The starting design is an antibody Fv directed at the mitochondrial cytochrome c oxidase assembly factor 4 homolog from Neoptera. All structures and effects described here come from computational prediction of the binding interface, not from measurement.

Target sequence: MLDFWRKEEPKQDEDEDPVTRLMKQTGCLELHHEVQYCIAERKDWRLCQEEVKKFRSCMDAYNAKRKESLK

Starting design: VH: QVQLQQSGPEVVKPGASVKMSCKASGYTFTDYNMHWVRQKPGQGLDWIGYIDPFDGITDYDEKFKGKATLTSDTSTSTAYMELSSLRSEDTAVYYCARDGDDYLAPFSFSYWGQGTLVTVSS VL: DIVMTQSPDSLAVSLGERVTMNCKSSQSVRYSSGPIDLLAWYQQKPGQSPKLLIYWASFGSSGVPDRFSGSGSGTDFTLTISSVQAEDVAVYYCQQARSSLTFGGGTKLEIK

The predicted pose of the binder on its target:
């Protein structure tokens, strides 16, 4: 069972950049980080296609769920 | 192919309001935020704010709170900006802009409308 | 607000020369929990809308010629054009997204 209290988050939103704030709403923040780390390490986004694909799939699922909630 | 087509130029008097449009095509309108940017004559760029067309939630730069109002119409894939209480210093080109493909770099604008010139003249 | 200062205000170079222009932020634009800088570069030709050249400080946007490159980190960034072409006459803007969105004042590139 995951422990949802394993993190301290006071004042997280006060200094948070708008990219992080946006990605938290989608639930795709960790996958977005994986793309960033891959690109920073490899210096070539073409070598990070699996990470981009996973992130895109997460965002596509988020957008699909949003549209379904309108029904 | 992503396109953002903005409404034509406006000439208005001080104190008036203006509402301009940005019609999007070539992508799913509700999947991306729409941003607005001001450029005064001969000057740089000022971010105004964005709207999420899915639910109408907006965020504005402090300079534009109370000045700009962002709305959208998903049935026509069109974003709108209304500017109120116009003054001569509001004379500018106003752009709509969208984030890049694959959602990778939000707040980096890969697609821009052609701009709407608003001239406030007494 | 993060103030973005570009230098020089303008420059004139010969065709084929290497050009660098600088962008400095008043605070770090590093993403709070990741390895990237939230910095973009735009080109605006006379009478046209801005065009995205570089995002994440160093990553070229789709369709941007290889002669454009971005470098730097934290607060100090550089846009480089390795061999200037006639069509590169424009104003170049940097933009941060770490805290709100602010643009630099621009660097005007001319051909002498």

Numbering is sequential along each chain. Antibody residues are labelled VH or VL, and unlabelled residues belong to the target.

The Fv lies across a mostly helical surface. CDR-H3 supplies a hydrophobic core: VH Tyr103 rests against Phe55 and Met59, VH Leu104 against Val35 and Phe55, and VH Pro106 and Phe107 against the patch around Val19. VH Asp31, Asp52 and Asp102 form salt bridges with Lys67, Arg66 and Arg56, respectively. The light chain reaches from the acidic loop at Glu14–Asp17 to the helix bearing Gln36 and Ile39. Each variant is built on and compared with the baseline, the best design so far.

For binding to the target, VH T28W/F107I is predicted to be detrimental. The tryptophan in CDR-H1 leans on Lys67, which threonine only grazed. However, VH Ile107 gives up Pro18 and Val19 for Phe4 and Trp5, and VH Asp52 ends up near the like-charged Asp3. Contacts with the target's N-terminus may be a poor substitute for the original patch, although the two changes cannot be separated. The starting design remains the baseline.

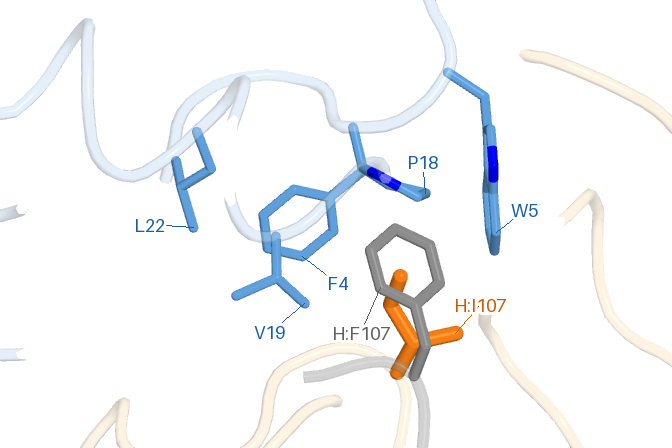
VH F107I is shown with the old side chain in gray, the new one in orange, and target residues including Phe4, Trp5, Pro18 and Val19 in blue. The close-ups each come from a single predicted structure, whose polar contacts are dashed; the discussion ignores those that don't recur across predictions.

In silico, the VL Y31W/L38F variant's affinity is on par with the baseline's. In CDR-L1, tryptophan loses the tyrosine's hydrogen bonds to Thr20 and His33, while VL Ser32 picks up a bond to Thr20. VL Phe38 keeps Val19 but leaves Asp17. The larger rings bring no net benefit and are not kept.

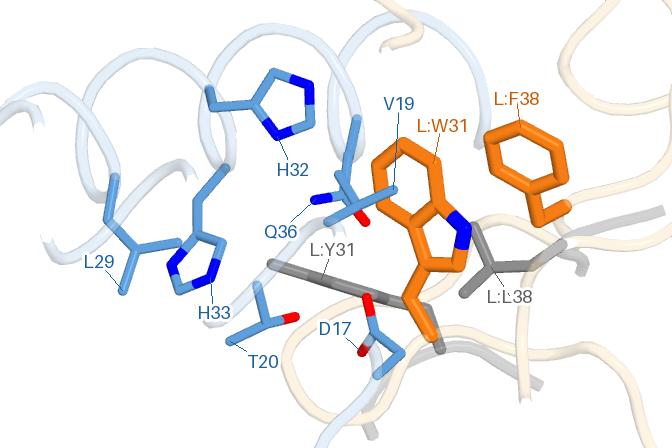
VL Y31W/L38F is shown with Asp17, Val19, Thr20, His32, His33 and Gln36.

Once VH Y103I/VL P35I is introduced, the predicted interaction weakens. The complex cannot be modelled reliably, so the new contacts are unknown. VH Tyr103 had covered Phe55 and Met59 while hydrogen bonding to Asp60 and Asn63, a double role isoleucine cannot play. Replacing VL Pro35, which lay against Gln36, Tyr37 and Ala40, may also contribute.

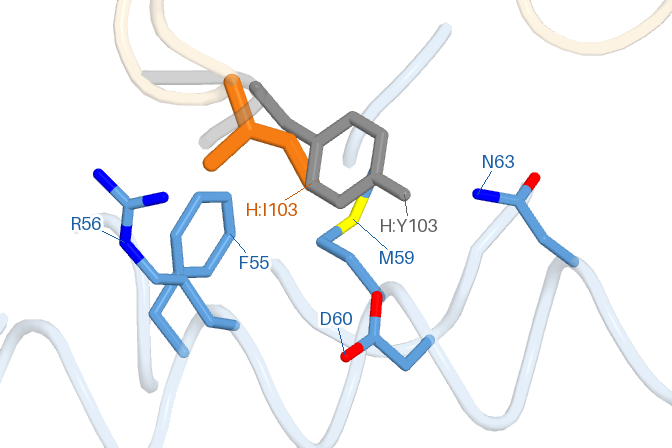
VH Y103I is shown with Phe55, Met59, Asp60 and Asn63.

For VH D102V/VL R98Y, we would expect weaker binding than the baseline's. Here too, no dependable arrangement of the complex emerges. Valine cannot form the salt bridge to Arg56, and tyrosine replaces a CDR-L3 arginine that touched Asp17 and hydrogen bonded to the Asp15 backbone. Either lost charge could be responsible.

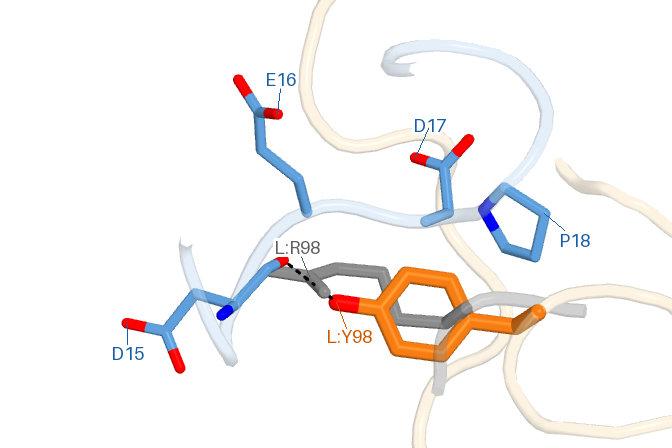
VL R98Y is shown with Asp15, Glu16, Asp17 and Pro18.

With VH F54L/L104F, the modelled hold on the target is looser. In CDR-H2, leucine keeps Arg66 and Leu70 and adds Lys67. VH Phe104 retains the backbone hydrogen bond to His32 but trades Val35 for Trp45, and the Fv shifts on the target. The ring may fit less well than leucine, though this pair cannot establish that.

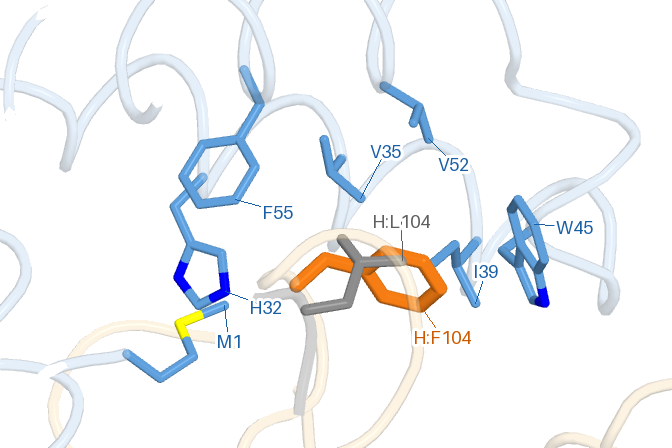
VH L104F is shown with His32, Val35, Trp45 and Phe55.

VL R98I is predicted to be detrimental to binding. Isoleucine loses the hydrogen bond to the Asp15 backbone and only brushes Asp17 and Pro18, while VL Ser33 loses its bond to His33. This single change suggests that the acidic loop prefers a long, positively charged hydrogen-bond donor. The baseline is still the starting design.

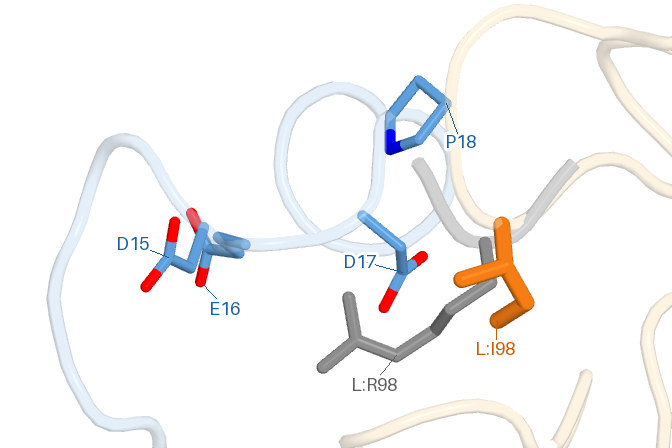
VL R98I is shown with Asp15, Glu16, Asp17 and Pro18.

The computed affinity of VL P35Y improves over the baseline's. Tyrosine meets the same Gln36, Tyr37 and Ala40 as proline, plausibly covering more of the helix face, and VL Ser33 gains a hydrogen bond to Gln36. The improvement comes despite losing the VH Asp102 salt bridge to Arg56 and the VH Tyr103 bond to Asp60, so neither appears essential. This variant becomes the baseline.

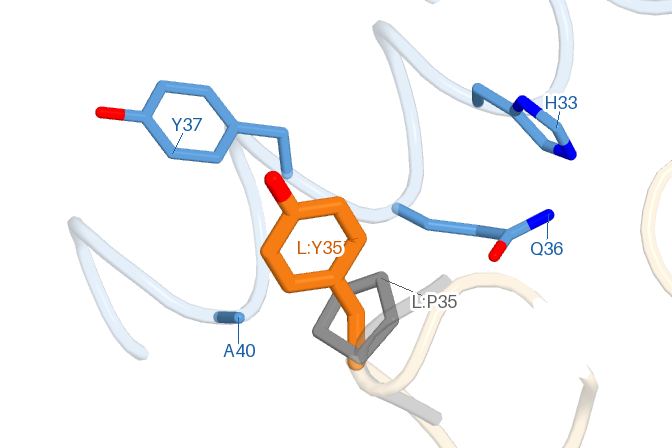
VL P35Y is shown with His33, Gln36, Tyr37 and Ala40.

Introducing VL S33G/R98D greatly weakens the predicted interaction. Glycine removes the hydrogen bond to Gln36 and most of the contact with His33. Aspartate places a negative charge beside Asp17, where arginine had been. Repulsion is a likely contributor, consistent with the other replacements of VL Arg98, but its share is not isolated.

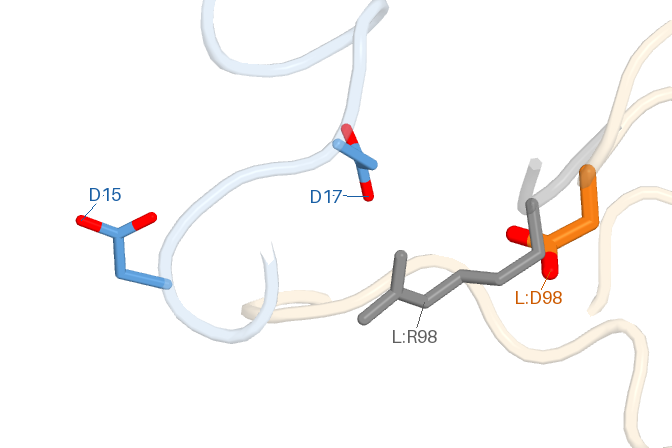
VL R98D is shown with Asp15 and Asp17.

For VL W56Q/F59I, binding is expected to be far weaker than the baseline's. No trustworthy model of the complex results. Both original CDR-L2 rings lay against Ile39, with VL Trp56 also meeting Gln36. Smaller, nonaromatic side chains probably cover this surface poorly.

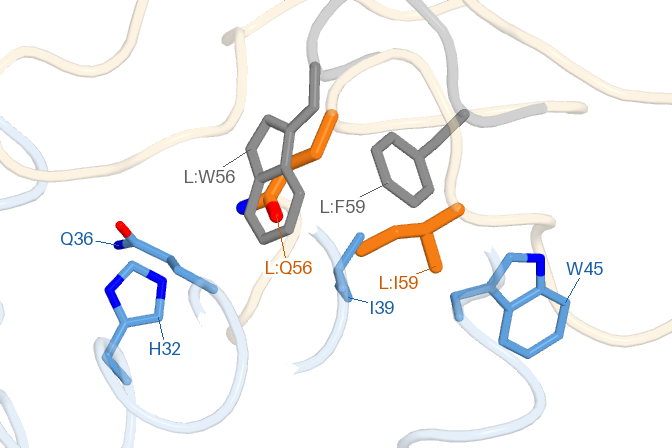
VL W56Q/F59I is shown with His32, Gln36, Ile39 and Trp45.

VH F54N leaves the modelled hold neither tighter nor looser. Asparagine stays against Arg66 but lets go of Leu70, suggesting that this hydrophobic contact contributes little. Phenylalanine is retained.

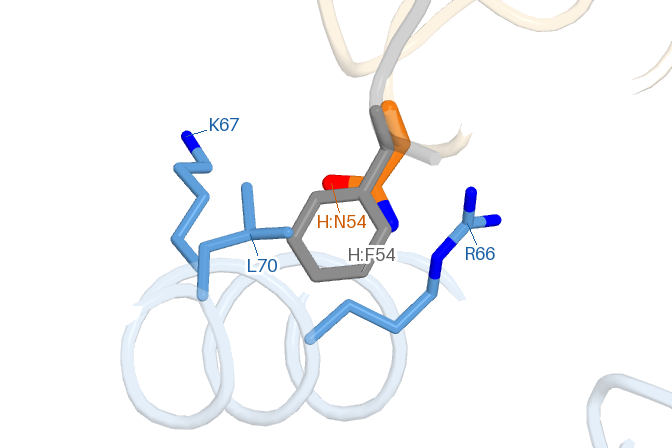
VH F54N is shown with Arg66, Lys67 and Leu70.

VH F54D is predicted to be strongly detrimental. Aspartate touches both Arg66 and Leu70 and adds a salt bridge to Arg66, so the contacts do not explain the result. Since the similarly sized asparagine is tolerated, charge is the likely problem. A carboxylate is costly to strip of water, and this loop already carries VH Asp52 and Asp55.

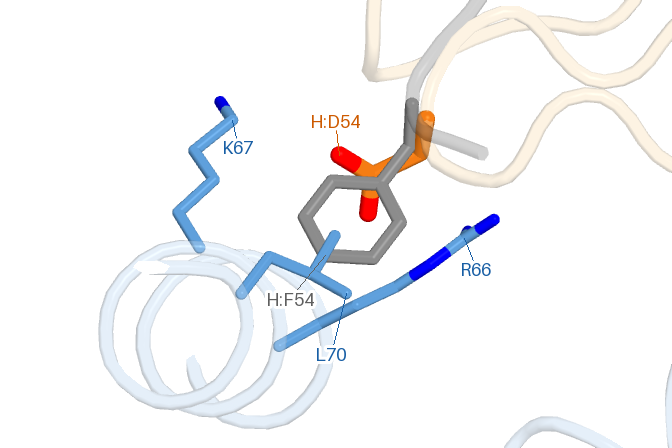
VH F54D is shown with Arg66, Lys67 and Leu70.

In silico, VH D31E/VL Y31H improves in affinity over the baseline. Glutamate keeps Asn63 but loses the salt bridge to Lys67. Histidine keeps Val19 and the bond to Thr20, leaves His33, and adds hydrogen bonds to Asp17 and Gln36. VL Ser32 also bonds to Asp17. A smaller, polar ring may suit this polar site, although neither change is tested alone. Both join VL P35Y in the baseline.

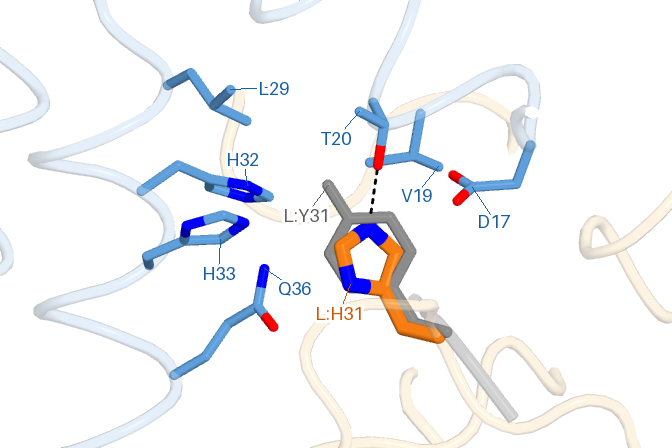
VL Y31H is shown with Asp17, Val19, Thr20, His33 and Gln36.

Once VH F54Y/VL F59Y is introduced, the predicted interaction remains essentially unaltered. Each ring keeps its partners, Arg66 and Leu70 for VH Tyr54, and Ile39 and Trp45 for VL Tyr59. Their hydroxyls add hydrogen bonds to Ser69 and Gln49, respectively. Such bonds may do little more than replace bonds to water, and the pair is not adopted.

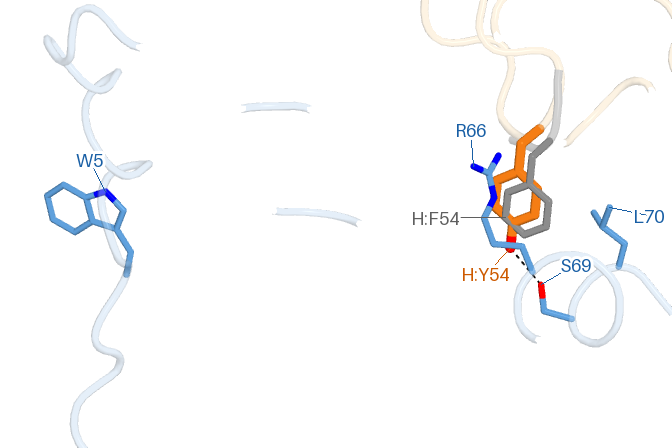
VH F54Y is shown with Arg66, Ser69 and Leu70.

For VL H31G/F59Y, we would expect stronger binding than the baseline's. Glycine surrenders the histidine's hydrogen bonds and its contact with Val19, and only skims Asp17. However, the VL Ser32 backbone now bonds to Asp17, VL Arg98 regains the Asp15 backbone, and VL Trp56 reaches His32. VL Tyr59 again bonds to Gln49. Glycine may let CDR-L1 settle more closely, but the tyrosine has only been seen in pairs, so credit cannot be assigned. Both changes enter the baseline.

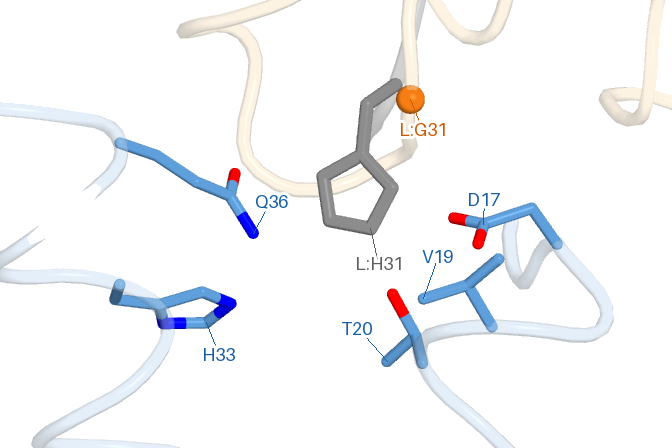
VL H31G is shown with Asp17, Val19, Thr20 and Gln36.

With VH D102E/L104P, the modelled hold is much looser. The aspartate had only fleeting contact with Phe55 and Arg56, whereas VH Glu102 bonds to Arg56 through its backbone. Proline keeps His32 and Phe55 but loses Val35 and Val52. Between the two, VH Tyr103 loses Phe55, Met59 and its bond to Asn63. Proline's constrained backbone may distort CDR-H3, though glutamate could share the responsibility.

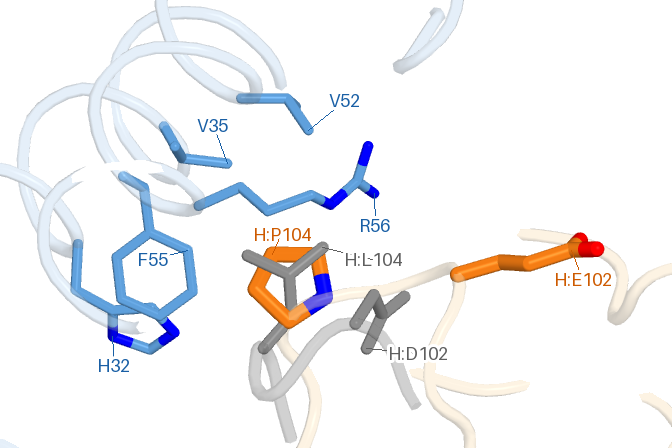
VH D102E/L104P is shown with His32, Val35, Val52, Phe55 and Arg56.

For binding, VH D52G is predicted to be neutral. The salt bridge to Arg66 disappears, and glycine makes no lasting contact in its place. This peripheral charge pair apparently adds little. The baseline keeps its aspartate.

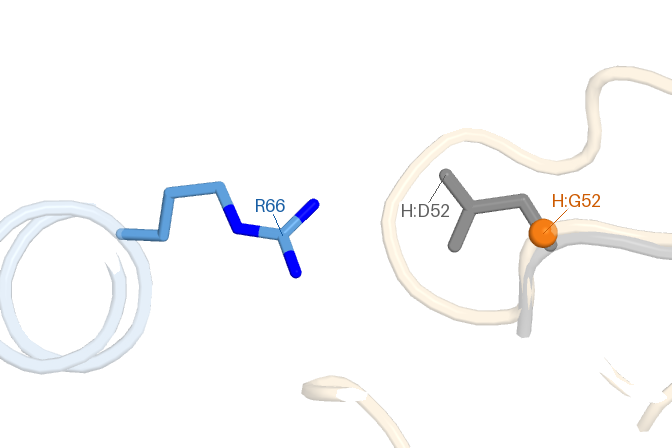
VH D52G is shown with Arg66.

The computed affinity of VH D102S/L104F declines relative to the baseline's. Serine is only marginally in contact with Arg56, and phenylalanine keeps all of leucine's partners. VH Tyr103 regains its bond to Asp60, but VL Ser32 loses Thr20, VL Tyr35 loses Ala40, and VL Trp56 loses Val35. The larger ring may displace the light chain, although serine's role is unresolved. The variant is discarded.

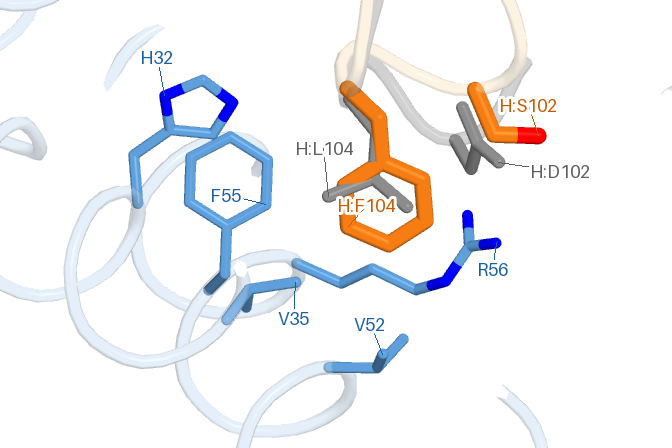
VH D102S/L104F is shown with His32, Val35, Val52, Phe55 and Arg56.

The best design overall carries VH D31E and VL Y31G/P35Y/F59Y. It is predicted to bind far better than the starting design, and its interface is modelled with confidence.

Final design: VH: QVQLQQSGPEVVKPGASVKMSCKASGYTFTEYNMHWVRQKPGQGLDWIGYIDPFDGITDYDEKFKGKATLTSDTSTSTAYMELSSLRSEDTAVYYCARDGDDYLAPFSFSYWGQGTLVTVSS VL: DIVMTQSPDSLAVSLGERVTMNCKSSQSVRGSSGYIDLLAWYQQKPGQSPKLLIYWASYGSSGVPDRFSGSGSGTDFTLTISSVQAEDVAVYYCQQARSSLTFGGGTKLEIK

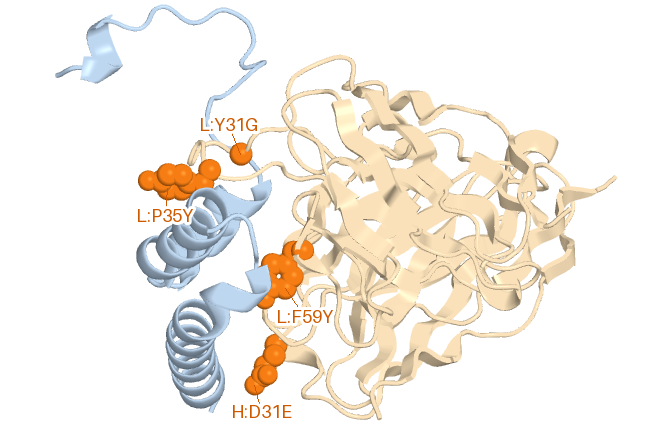
The whole final complex is shown with the target in pale blue, the binder in pale orange, and side chains that differ from the start as orange spheres.

For this target, the predictions favor a hydrophobic CDR-H3 core: tyrosine at VH 103 against Phe55 and Met59, leucine at VH 104 against Val35, Val52 and Phe55, and VH Pro106 and Phe107 on the patch spanning Pro18 to Met23. Aromatic side chains at VL 35, 56 and 59 cover the surface from Gln36 to Trp45. The acidic loop favors arginine at VL 98, while VL Ser32 and Ser33 supply hydrogen bonds to Asp17, Thr20 and Gln36. VL 31 can be as small as glycine, the VH Asp52 salt bridge is dispensable, and VH 54 tolerates uncharged asparagine.

The clearest changes to avoid are aspartate at VH 54 and loss of the arginine at VL 98. On the evidence of paired changes, the predictions also disfavor phenylalanine or proline at VH 104, isoleucine at VH 103 or 107, and removal of both CDR-L2 rings.